Fitting a nanobody to the helices of famh-136

A helical surface that mixes greasy and charged side chains poses a chemical problem: a binder has to cover the nonpolar parts without stranding polar groups away from water. The site here was such a surface, on the nematode protein FAM161 homolog famh-136, and the binder was a nanobody. All structures and binding effects that follow were inferred by computation, and none was observed in an experiment.

The target sequence was: MSNSTMEATQMKVKLAVDEMIDDLDKTYLRDMQKSMFQCSARCCDNKKTTRDAVENCVESCNDGMKKAQGYLEKELGGLQDQLSRCAMTCYDKLVQQFGPDVNKYSESQKLSFNEKLDSCVSVCADDHIKLIPAIKKRFAKNT

The starting nanobody was: EVQLVESGGGVVQPGGSLRLSCVASRITVSRLIMAWYRQTPGNQRDWLATIYPGGSTEYADSVKGRFTVSRDNAKNTVYLQMNSLRPEDTALYYCRDKFGFYWGQGTLVTVSS

The predicted pose of the binder on its target:
């Protein structure tokens, strides 16, 4: 059963990631997008080229942006995956403490289990938010 | 990247049934805590059901007895069987790793006479 603490934890991570993406957009991606459009516009200058040649020219103008967006998606997927593994470690440790048959927990055990799970996952979230500066650094180096 | 794709939504009459599917790639649904949610316009997403790695399940009171979550590990797919549907079940339905923070596009269920 979800509760407000887990939802608050999820929102905290989302907001931190959204802030990072906005910063990367303003610092890098928006300039790349401008360059991409300028490149595409130049593809259209010579009316002696074929339609296919223009389409290929425009496609090649997109390569830098495609690479940068793909790299960002990879980093975000990795962050998501690492957070999920940390949360599953929290779950597994609590199952060790409370016993392997989750279906047999008393109401008191369920409440305690979920409170401890929410607390442990909140720490996972805080730790993974701290990775954002390193992600931004790697993005800068690889784009 | 983790990709979860919801499907199976549609238009159905009150009292009807639908089965939603959530197909995963690049993650193994049997090793994660997976959950179903829904959202109506202007409202927060509501948790509906959870399936744990060991196969145990939990349900929100609003759907208990009508909805069943299940998993097919060979197809890496989580299902939501929805029976005795009511107009208030009309919503966009989402599947997600319970600890994730991104939402897919979801699958629309409309219950109307």
């Amino acid at each position: 059963m979800s509760n407000s603490t887990m939802e608050a934890t999820q929102m905290k991570v989302k907001l931190a990631v959204d802030e990072m993406i906005d910063d990367l957009d303003k610092t890098y991606l928006r300039d790349m997008q401008k360059s991409m459009f300028q490149c595409s516009a130049r593809c259209c200058d010579n009316k002696k080229t074929t339609r296919d040649a223009v389409e290929n020219c425009v496609e090649s103008c997109n390569d830098g942006m495609k690479k940068a967006q793909g790299y960002l998606e990879k980093e975000l997927g990795g962050l998501q995956d690492q957070l999920s593994r940390c949360a599953m470690t929290c779950y597994d440790k609590l199952v060790q403490q409370f016993g392997p048959d989750v279906n047999k927990y008393s109401e008191s055990q369920k409440l305690s289990f979920n409170e401890k799970l929410d607390s442990c996952v909140s720490v996972c979230a805080d730790d993974h938010i701290k990775l954002i500066p390193a992600i931004k650094k790697r993005f800068a180096k690889n784009t | 990247e983790v990709q979860l794709v919801e499907s199976g939504g549609g238009v159905v009459q009150p009292g009807g049934s639908l089965r939603l599917s959530c197909v995963a790639s690049r993650i193994t649904v049997s090793r994660l805590i997976m959950a179903w949610y829904r959202q109506t316009p202007g409202n927060q997403r509501d948790w509906l059901a959870t399936i744990y790695p060991g196969g145990s399940t939990e349900y929100a009171d609003s759907v208990k007895g009508r909805f069943t979550v299940s998993r097919d590990n060979a197809k890496n797919t989580v299902y939501l069987q929805m029976n005795s549907l009511r107009p208030e079940d009309t919503a966009l339905y989402y599947c997600r790793d319970k600890f994730g923070f991104y939402w897919g596009q979801g699958t629309l269920v409309t219950v109307s006479s």

Residues are numbered sequentially along each chain, with no antibody numbering scheme. Each round made one or more swaps in the baseline, the best design up to that point, and was compared with it.

The first round tried Tyr102Arg in the binder's CDR3 loop, where the tyrosine only grazed target Val17, Ile21, Leu76 and Gln80. The variant was predicted to bind far better and became the baseline. The arginine formed a salt bridge with target Glu73, and it lay against Gln80 while hydrogen bonding to it through the backbone. A long, positive side chain probably suited this spot because it could reach an acid that the ring had left unused.

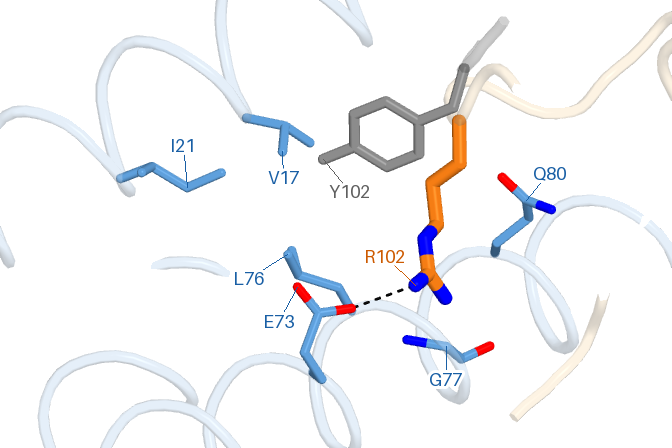
Tyr102Arg, with the old side chain gray, the new one orange and target residues, including Glu73 and Gln80, blue. The close-ups each come from a single predicted structure, whose polar contacts are dashed; the text counts only contacts that most of the models share.

Round two combined Asp97Ser, Lys98Asn and Gly100Glu in CDR3. The aspartate had hydrogen bonded to target Ser84, the lysine's backbone had bonded to Gln10, and the glycine had skimmed Gln80 and Ser84. This design ranked far worse and was dropped. The model could not place it reliably, leaving no new contacts to read. Shortening residue 97 or crowding residue 100 might have unsettled the loop, but the swaps could not be judged separately.

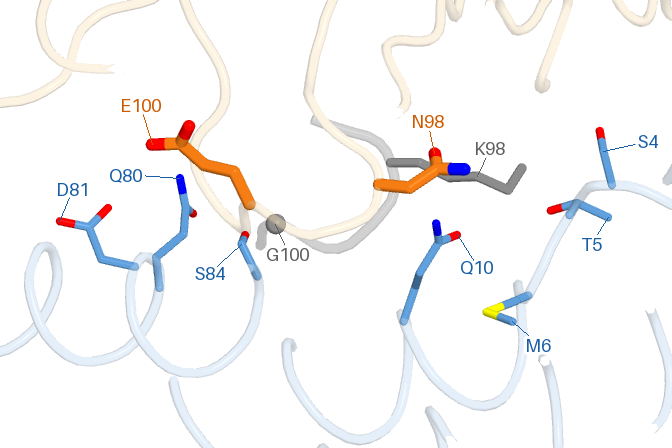
Lys98Asn and Gly100Glu laid onto the earlier pose, near target Gln10, Gln80 and Ser84.

Next came Pro53Met in CDR2, with Phe99Met and Gly100Gln in CDR3. The proline had rested on target Tyr91, the phenylalanine on Met6, Ala87 and Val121, and the glycine lightly on Gln80 and Ser84. Predicted binding fell sharply, with no dependable pose, and the baseline stayed. Two rigid rings had given way to flexible chains and the glycine had gained bulk, any of which could have spoiled the fit.

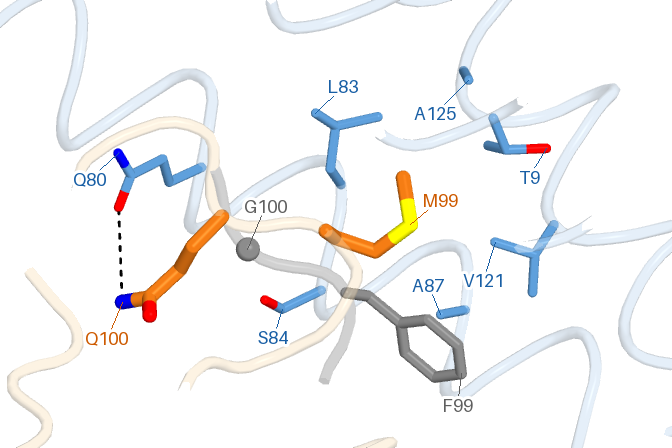
Phe99Met and Gly100Gln, with target Gln80, Ser84, Ala87 and Val121.

Round four paired Arg96Ser with Phe99Val in CDR3. The arginine was by then just brushing target Gln10, while the phenylalanine covered Met6, Ala87 and Val121. By the model, the variant was much less likely to bind, and it was discarded. Its position on the target was uncertain. Valine may have been too short to span that nonpolar patch, though the loss of the arginine could also have mattered.

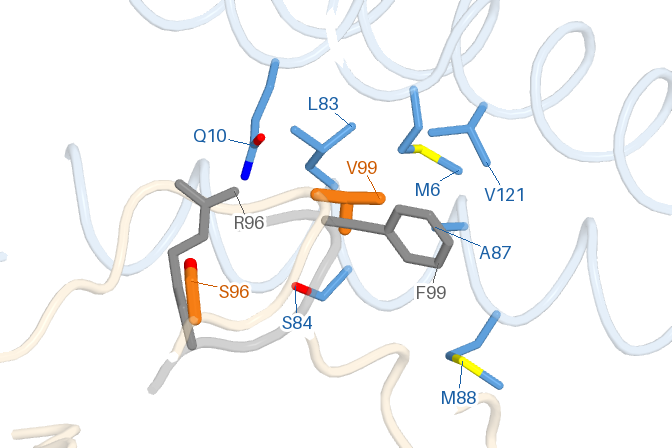
Phe99Val and Arg96Ser, with target Met6, Gln10, Ala87 and Val121.

Round five made the single swap Phe101Val. This CDR3 ring had nestled among target Val13, Val17, Leu79, Gln80 and Leu83, with a backbone hydrogen bond to Gln80. The swap was predicted to destabilize the complex severely and was not kept. No trustworthy pose emerged. Valine is also hydrophobic, so the likely lesson was that this hollow between helices needed size and shape as well as grease.

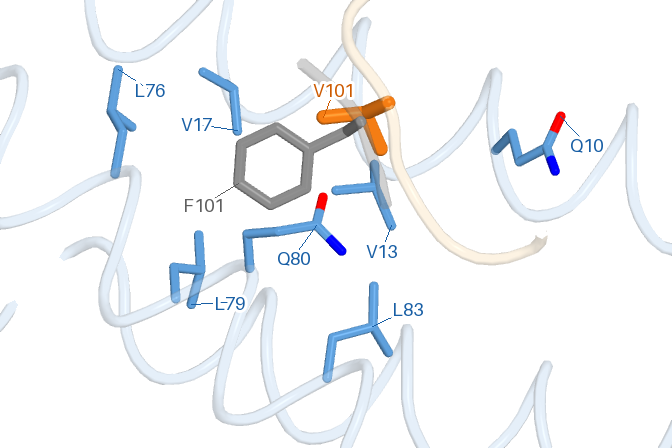
Phe101Val, with target Val13, Val17, Leu79, Gln80 and Leu83.

In round six, Phe101Leu came with Tyr52Met and Asp97Glu. The phenylalanine had filled the same hollow, the CDR2 tyrosine had leaned on target Tyr91, and the aspartate had bonded to Ser84. The combination ranked far below the baseline and was set aside, again without a credible placement. That fitted a need for the ring at binder position 101, although the accompanying swaps kept it from being a clean test of leucine.

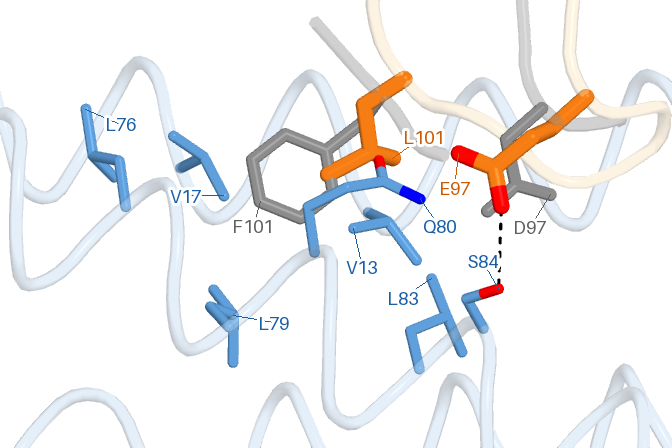
Phe101Leu and Asp97Glu, with target Val13, Val17, Leu83 and Ser84.

Round seven tried Gly54His in CDR2 and Phe99Tyr in CDR3. The glycine had made no lasting contact, and the phenylalanine still sat on target Met6, Ala87 and Val121. The pair was predicted to bind better and became the baseline. The histidine hydrogen bonded to target Tyr91 and lay against it and Val102. The tyrosine covered target Ala87, Leu117 and Val121 and hydrogen bonded to Asp118. Elsewhere, binder Val2 gained packing and a backbone bond with target Asp81, and binder Pro53 replaced Ile33 against target Met88. Filling an empty spot and adding a hydroxyl to a retained ring were both plausible gains, but neither was tested alone.

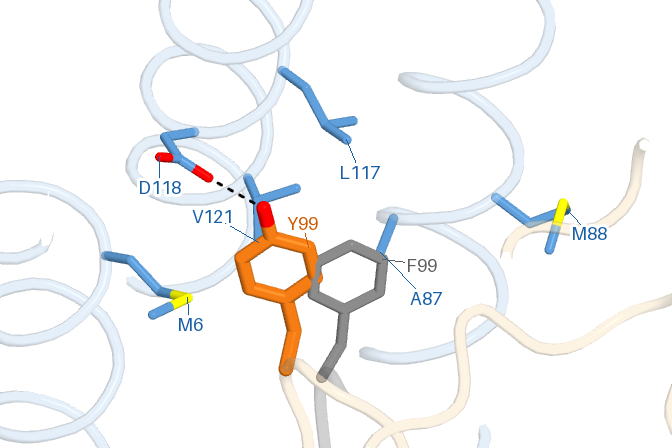
Phe99Tyr, with target Ala87, Leu117, Asp118 and Val121.

Round eight turned to CDR1 with Leu32Glu, where the leucine had only slight contact with target Ser84 and Met88. The design ranked worse and was left behind. The glutamate touched the same residues just as lightly. Binder Ile33 regained target Met88, but binder Glu1 and Val2 lost their contacts with target Gly77 and Asp81. The local contacts did not explain the result, though an unpaired charge beside a methionine may have been unfavorable.

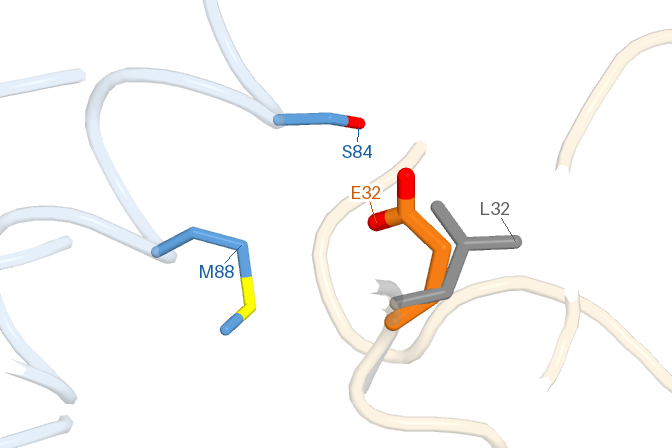
Leu32Glu, with target Ser84 and Met88.

Round nine combined His54Met and Glu58Gln in CDR2 with Lys98Arg in CDR3. The histidine had engaged target Tyr91 and Val102, the glutamate had hydrogen bonded to Asn114, and the lysine had touched Met6 with its backbone bonded to Gln10. Together the swaps were predicted to stabilize the complex, and all were carried forward.

The pose shifted. The methionine reached across target Tyr91, Val102, Tyr105, Lys110 and Phe113, the glutamine met Met1 and hydrogen bonded to Asn3, and the arginine kept only Met6. In CDR1, binder Ile27, Arg31 and Leu32 settled onto target Met88, Tyr91 and Ala87, respectively, while binder Ile33 and Tyr52 left target Tyr91. A flexible, nonpolar methionine seemed well suited to its aromatic surroundings, but the credit belonged to the whole set.

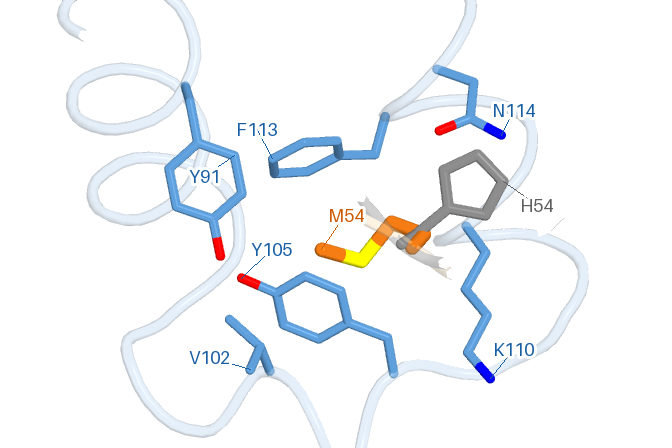
His54Met, with the old binder laid onto the new pose, near target Tyr91, Val102, Tyr105 and Phe113.

Round ten tried Met54His with Arg102Tyr. The methionine had occupied that aromatic patch, and the arginine had paired with target Glu73 while lying along Leu76, Gly77 and Gln80. The variant was predicted to bind far worse, so the baseline held. The histidine bonded to target Tyr91 and touched Val102 but no longer reached Tyr105, Lys110 or Phe113. The tyrosine bonded to the backbone of target Gly77 and kept Gln80, but the salt bridge was gone, as was the bond from binder Ser56 to target Asn114. The new hydrogen bonds apparently could not repay these losses, which for position 102 agreed with round one.

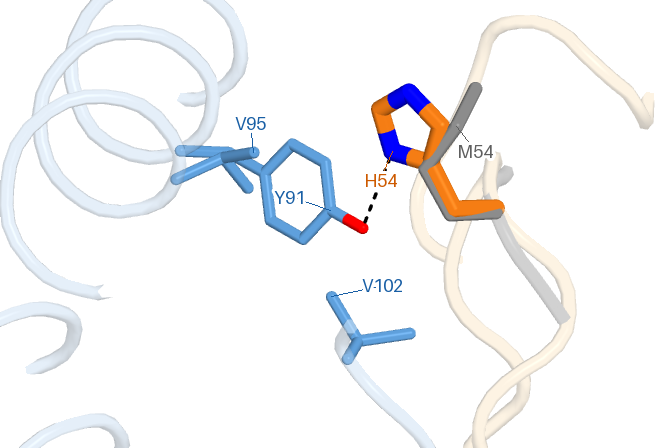
Met54His, with the old binder laid onto the new pose, near target Tyr91, Val95 and Val102.

Round eleven made the swap Arg98Ile, at a CDR3 residue that had rested only on target Met6. The ranking was essentially unchanged, and the arginine stayed. Isoleucine touched target Met6, Gln10 and Val121 and restored the backbone bond to Gln10. Next door, binder Tyr99 gained target Val13 and Leu83 but lost Met6 and its bond to Asp118. The gains and losses may have cancelled, and position 98 did not appear to need a charge.

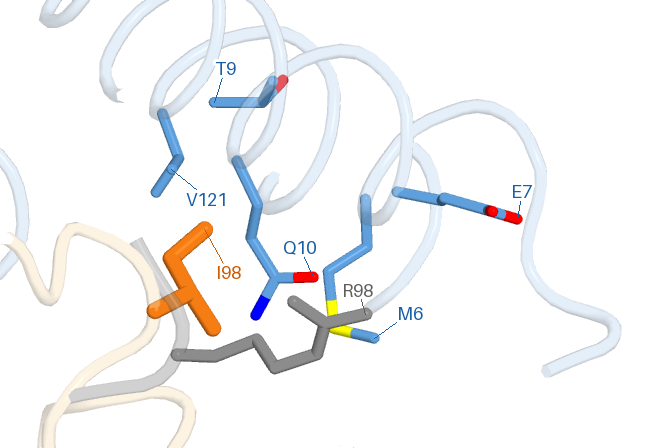
Arg98Ile, with target Met6, Gln10 and Val121.

Round twelve tested Arg31Thr in CDR1. The arginine had stretched over target Met88 and Tyr91 and formed a salt bridge with Asp92. The model found the variant far less likely to bind, and it was rejected. Threonine scarcely reached target Met88, binder Ile27 lost that residue too, and binder Val2 came away from target Asp81. The arginine had probably served twice over, covering nonpolar surface with its stem and pairing with the acid at its tip.

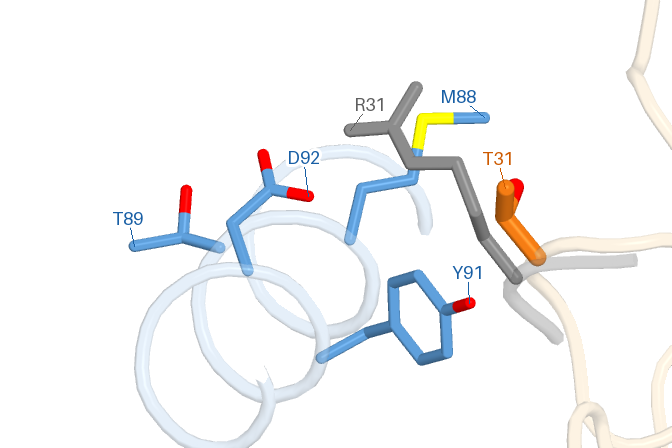
Arg31Thr, with target Met88, Tyr91 and Asp92.

In round thirteen, Gly100Ala added a methyl group where CDR3 had only skimmed target Gln80. Predicted binding stayed about level, and the glycine was retained. The alanine rested against target Gln80, while binder Val2 lost its backbone bond to target Asp81. There seemed to be room for a small side chain but little to gain from it.

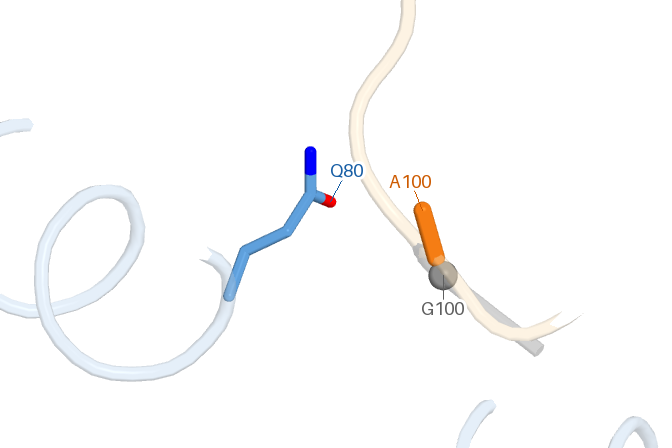
Gly100Ala, with target Gln80.

Round fourteen brought together Ile33Leu, Tyr99Arg and Arg102Gln. The CDR1 isoleucine had touched target Leu117, the tyrosine had covered Met6, Thr9 and Val121 and bonded to Asp118, and the arginine had held Glu73 and its helix. The result ranked far worse, lacked a reliable pose and was dropped. Putting a charge into a largely nonpolar patch and removing one from a salt bridge were both plausible causes.

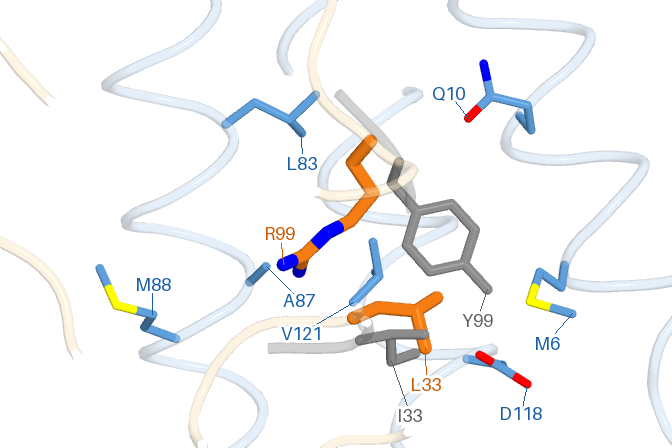
Tyr99Arg and Ile33Leu laid onto the earlier pose, near target Met6, Met88, Asp118 and Val121.

Round fifteen paired Ile33Leu with Tyr52Leu. The isoleucine had sat on target Leu117, and the tyrosine had lain against Asn114 and Asp118, hydrogen bonding to the latter. The pair was predicted to destabilize the complex greatly and was not adopted. Binder Leu33 moved to target Tyr91, binder Leu52 only brushed target Tyr91 and Val102, and binder Ser56 lost its bond to target Asn114. The grip on that helix seemed to have slipped, perhaps for want of the tyrosine's hydroxyl, although the altered branching at position 33 could have contributed.

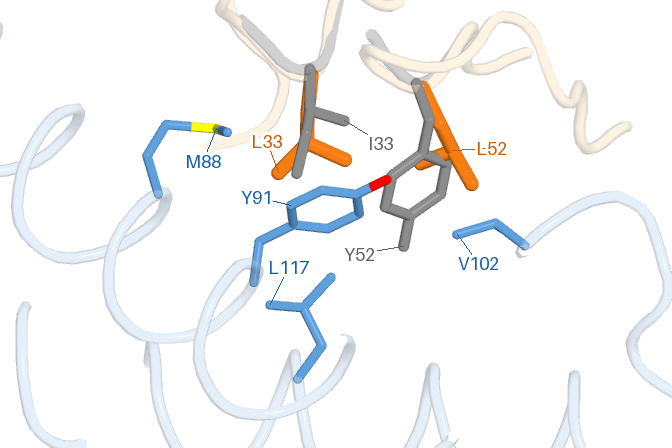
Tyr52Leu and Ile33Leu, with the old binder laid onto the new pose, near target Tyr91, Val102 and Leu117.

Round sixteen tried Ser30Ile, Leu32Met and Phe101Arg. The serine had grazed target Tyr91, the leucine had covered Ala87 and Met88, and the phenylalanine had sat among Val13, Val17, Leu76, Leu79 and Gln80. Predicted binding was much poorer, no convincing pose was found, and the baseline stood. Burying a charge in the hydrophobic hollow was the likeliest cause, though the CDR1 swaps could not be cleared.

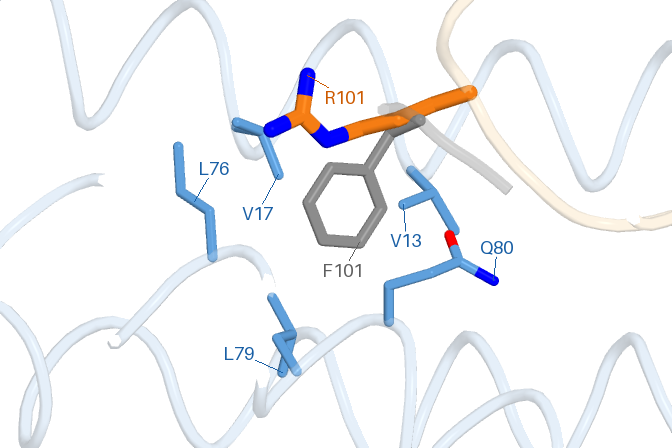
Phe101Arg, with target Val13, Val17, Leu76, Leu79 and Gln80.

The best design overall was the one from round nine. It differed from the start by Gly54Met, Glu58Gln, Lys98Arg, Phe99Tyr and Tyr102Arg, and it ranked far better, with a confidently predicted interface.

Its sequence was: EVQLVESGGGVVQPGGSLRLSCVASRITVSRLIMAWYRQTPGNQRDWLATIYPMGSTQYADSVKGRFTVSRDNAKNTVYLQMNSLRPEDTALYYCRDRYGFRWGQGTLVTVSS

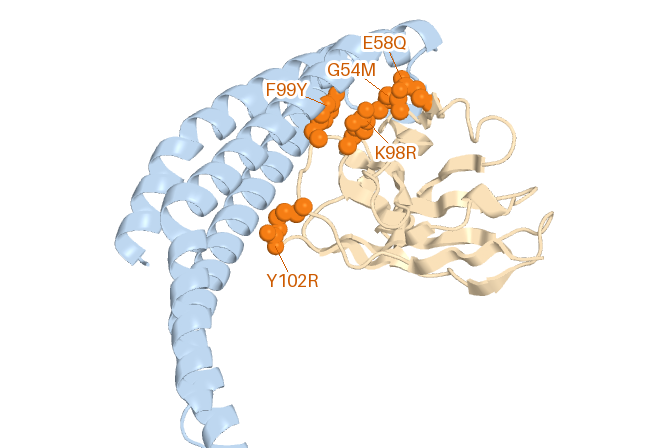
The final complex, with the target pale blue, the binder pale orange and the side chains that differ from the start as orange spheres.

The predictions favored a binder with a hydrophobic center and positive charges at its edges. The clearest evidence came from single swaps, which supported a large ring at binder position 101, between the helices bearing target Val13 and Leu79, and arginines at binder positions 102 and 31, reaching target Glu73 and Asp92. Combined swaps pointed less firmly to an aromatic residue at binder position 99 over target Val121, a methionine at 54 among target Tyr91, Tyr105 and Phe113, and a tyrosine at 52 beside target Asp118. Binder position 98 tolerated isoleucine, and position 100 tolerated alanine.

The predictions argued against shrinking the aromatic residues, giving up either salt bridge or placing an acid at binder position 32. With less certainty, they also disfavored a charge at binder positions 99 or 101 and a long side chain at 100.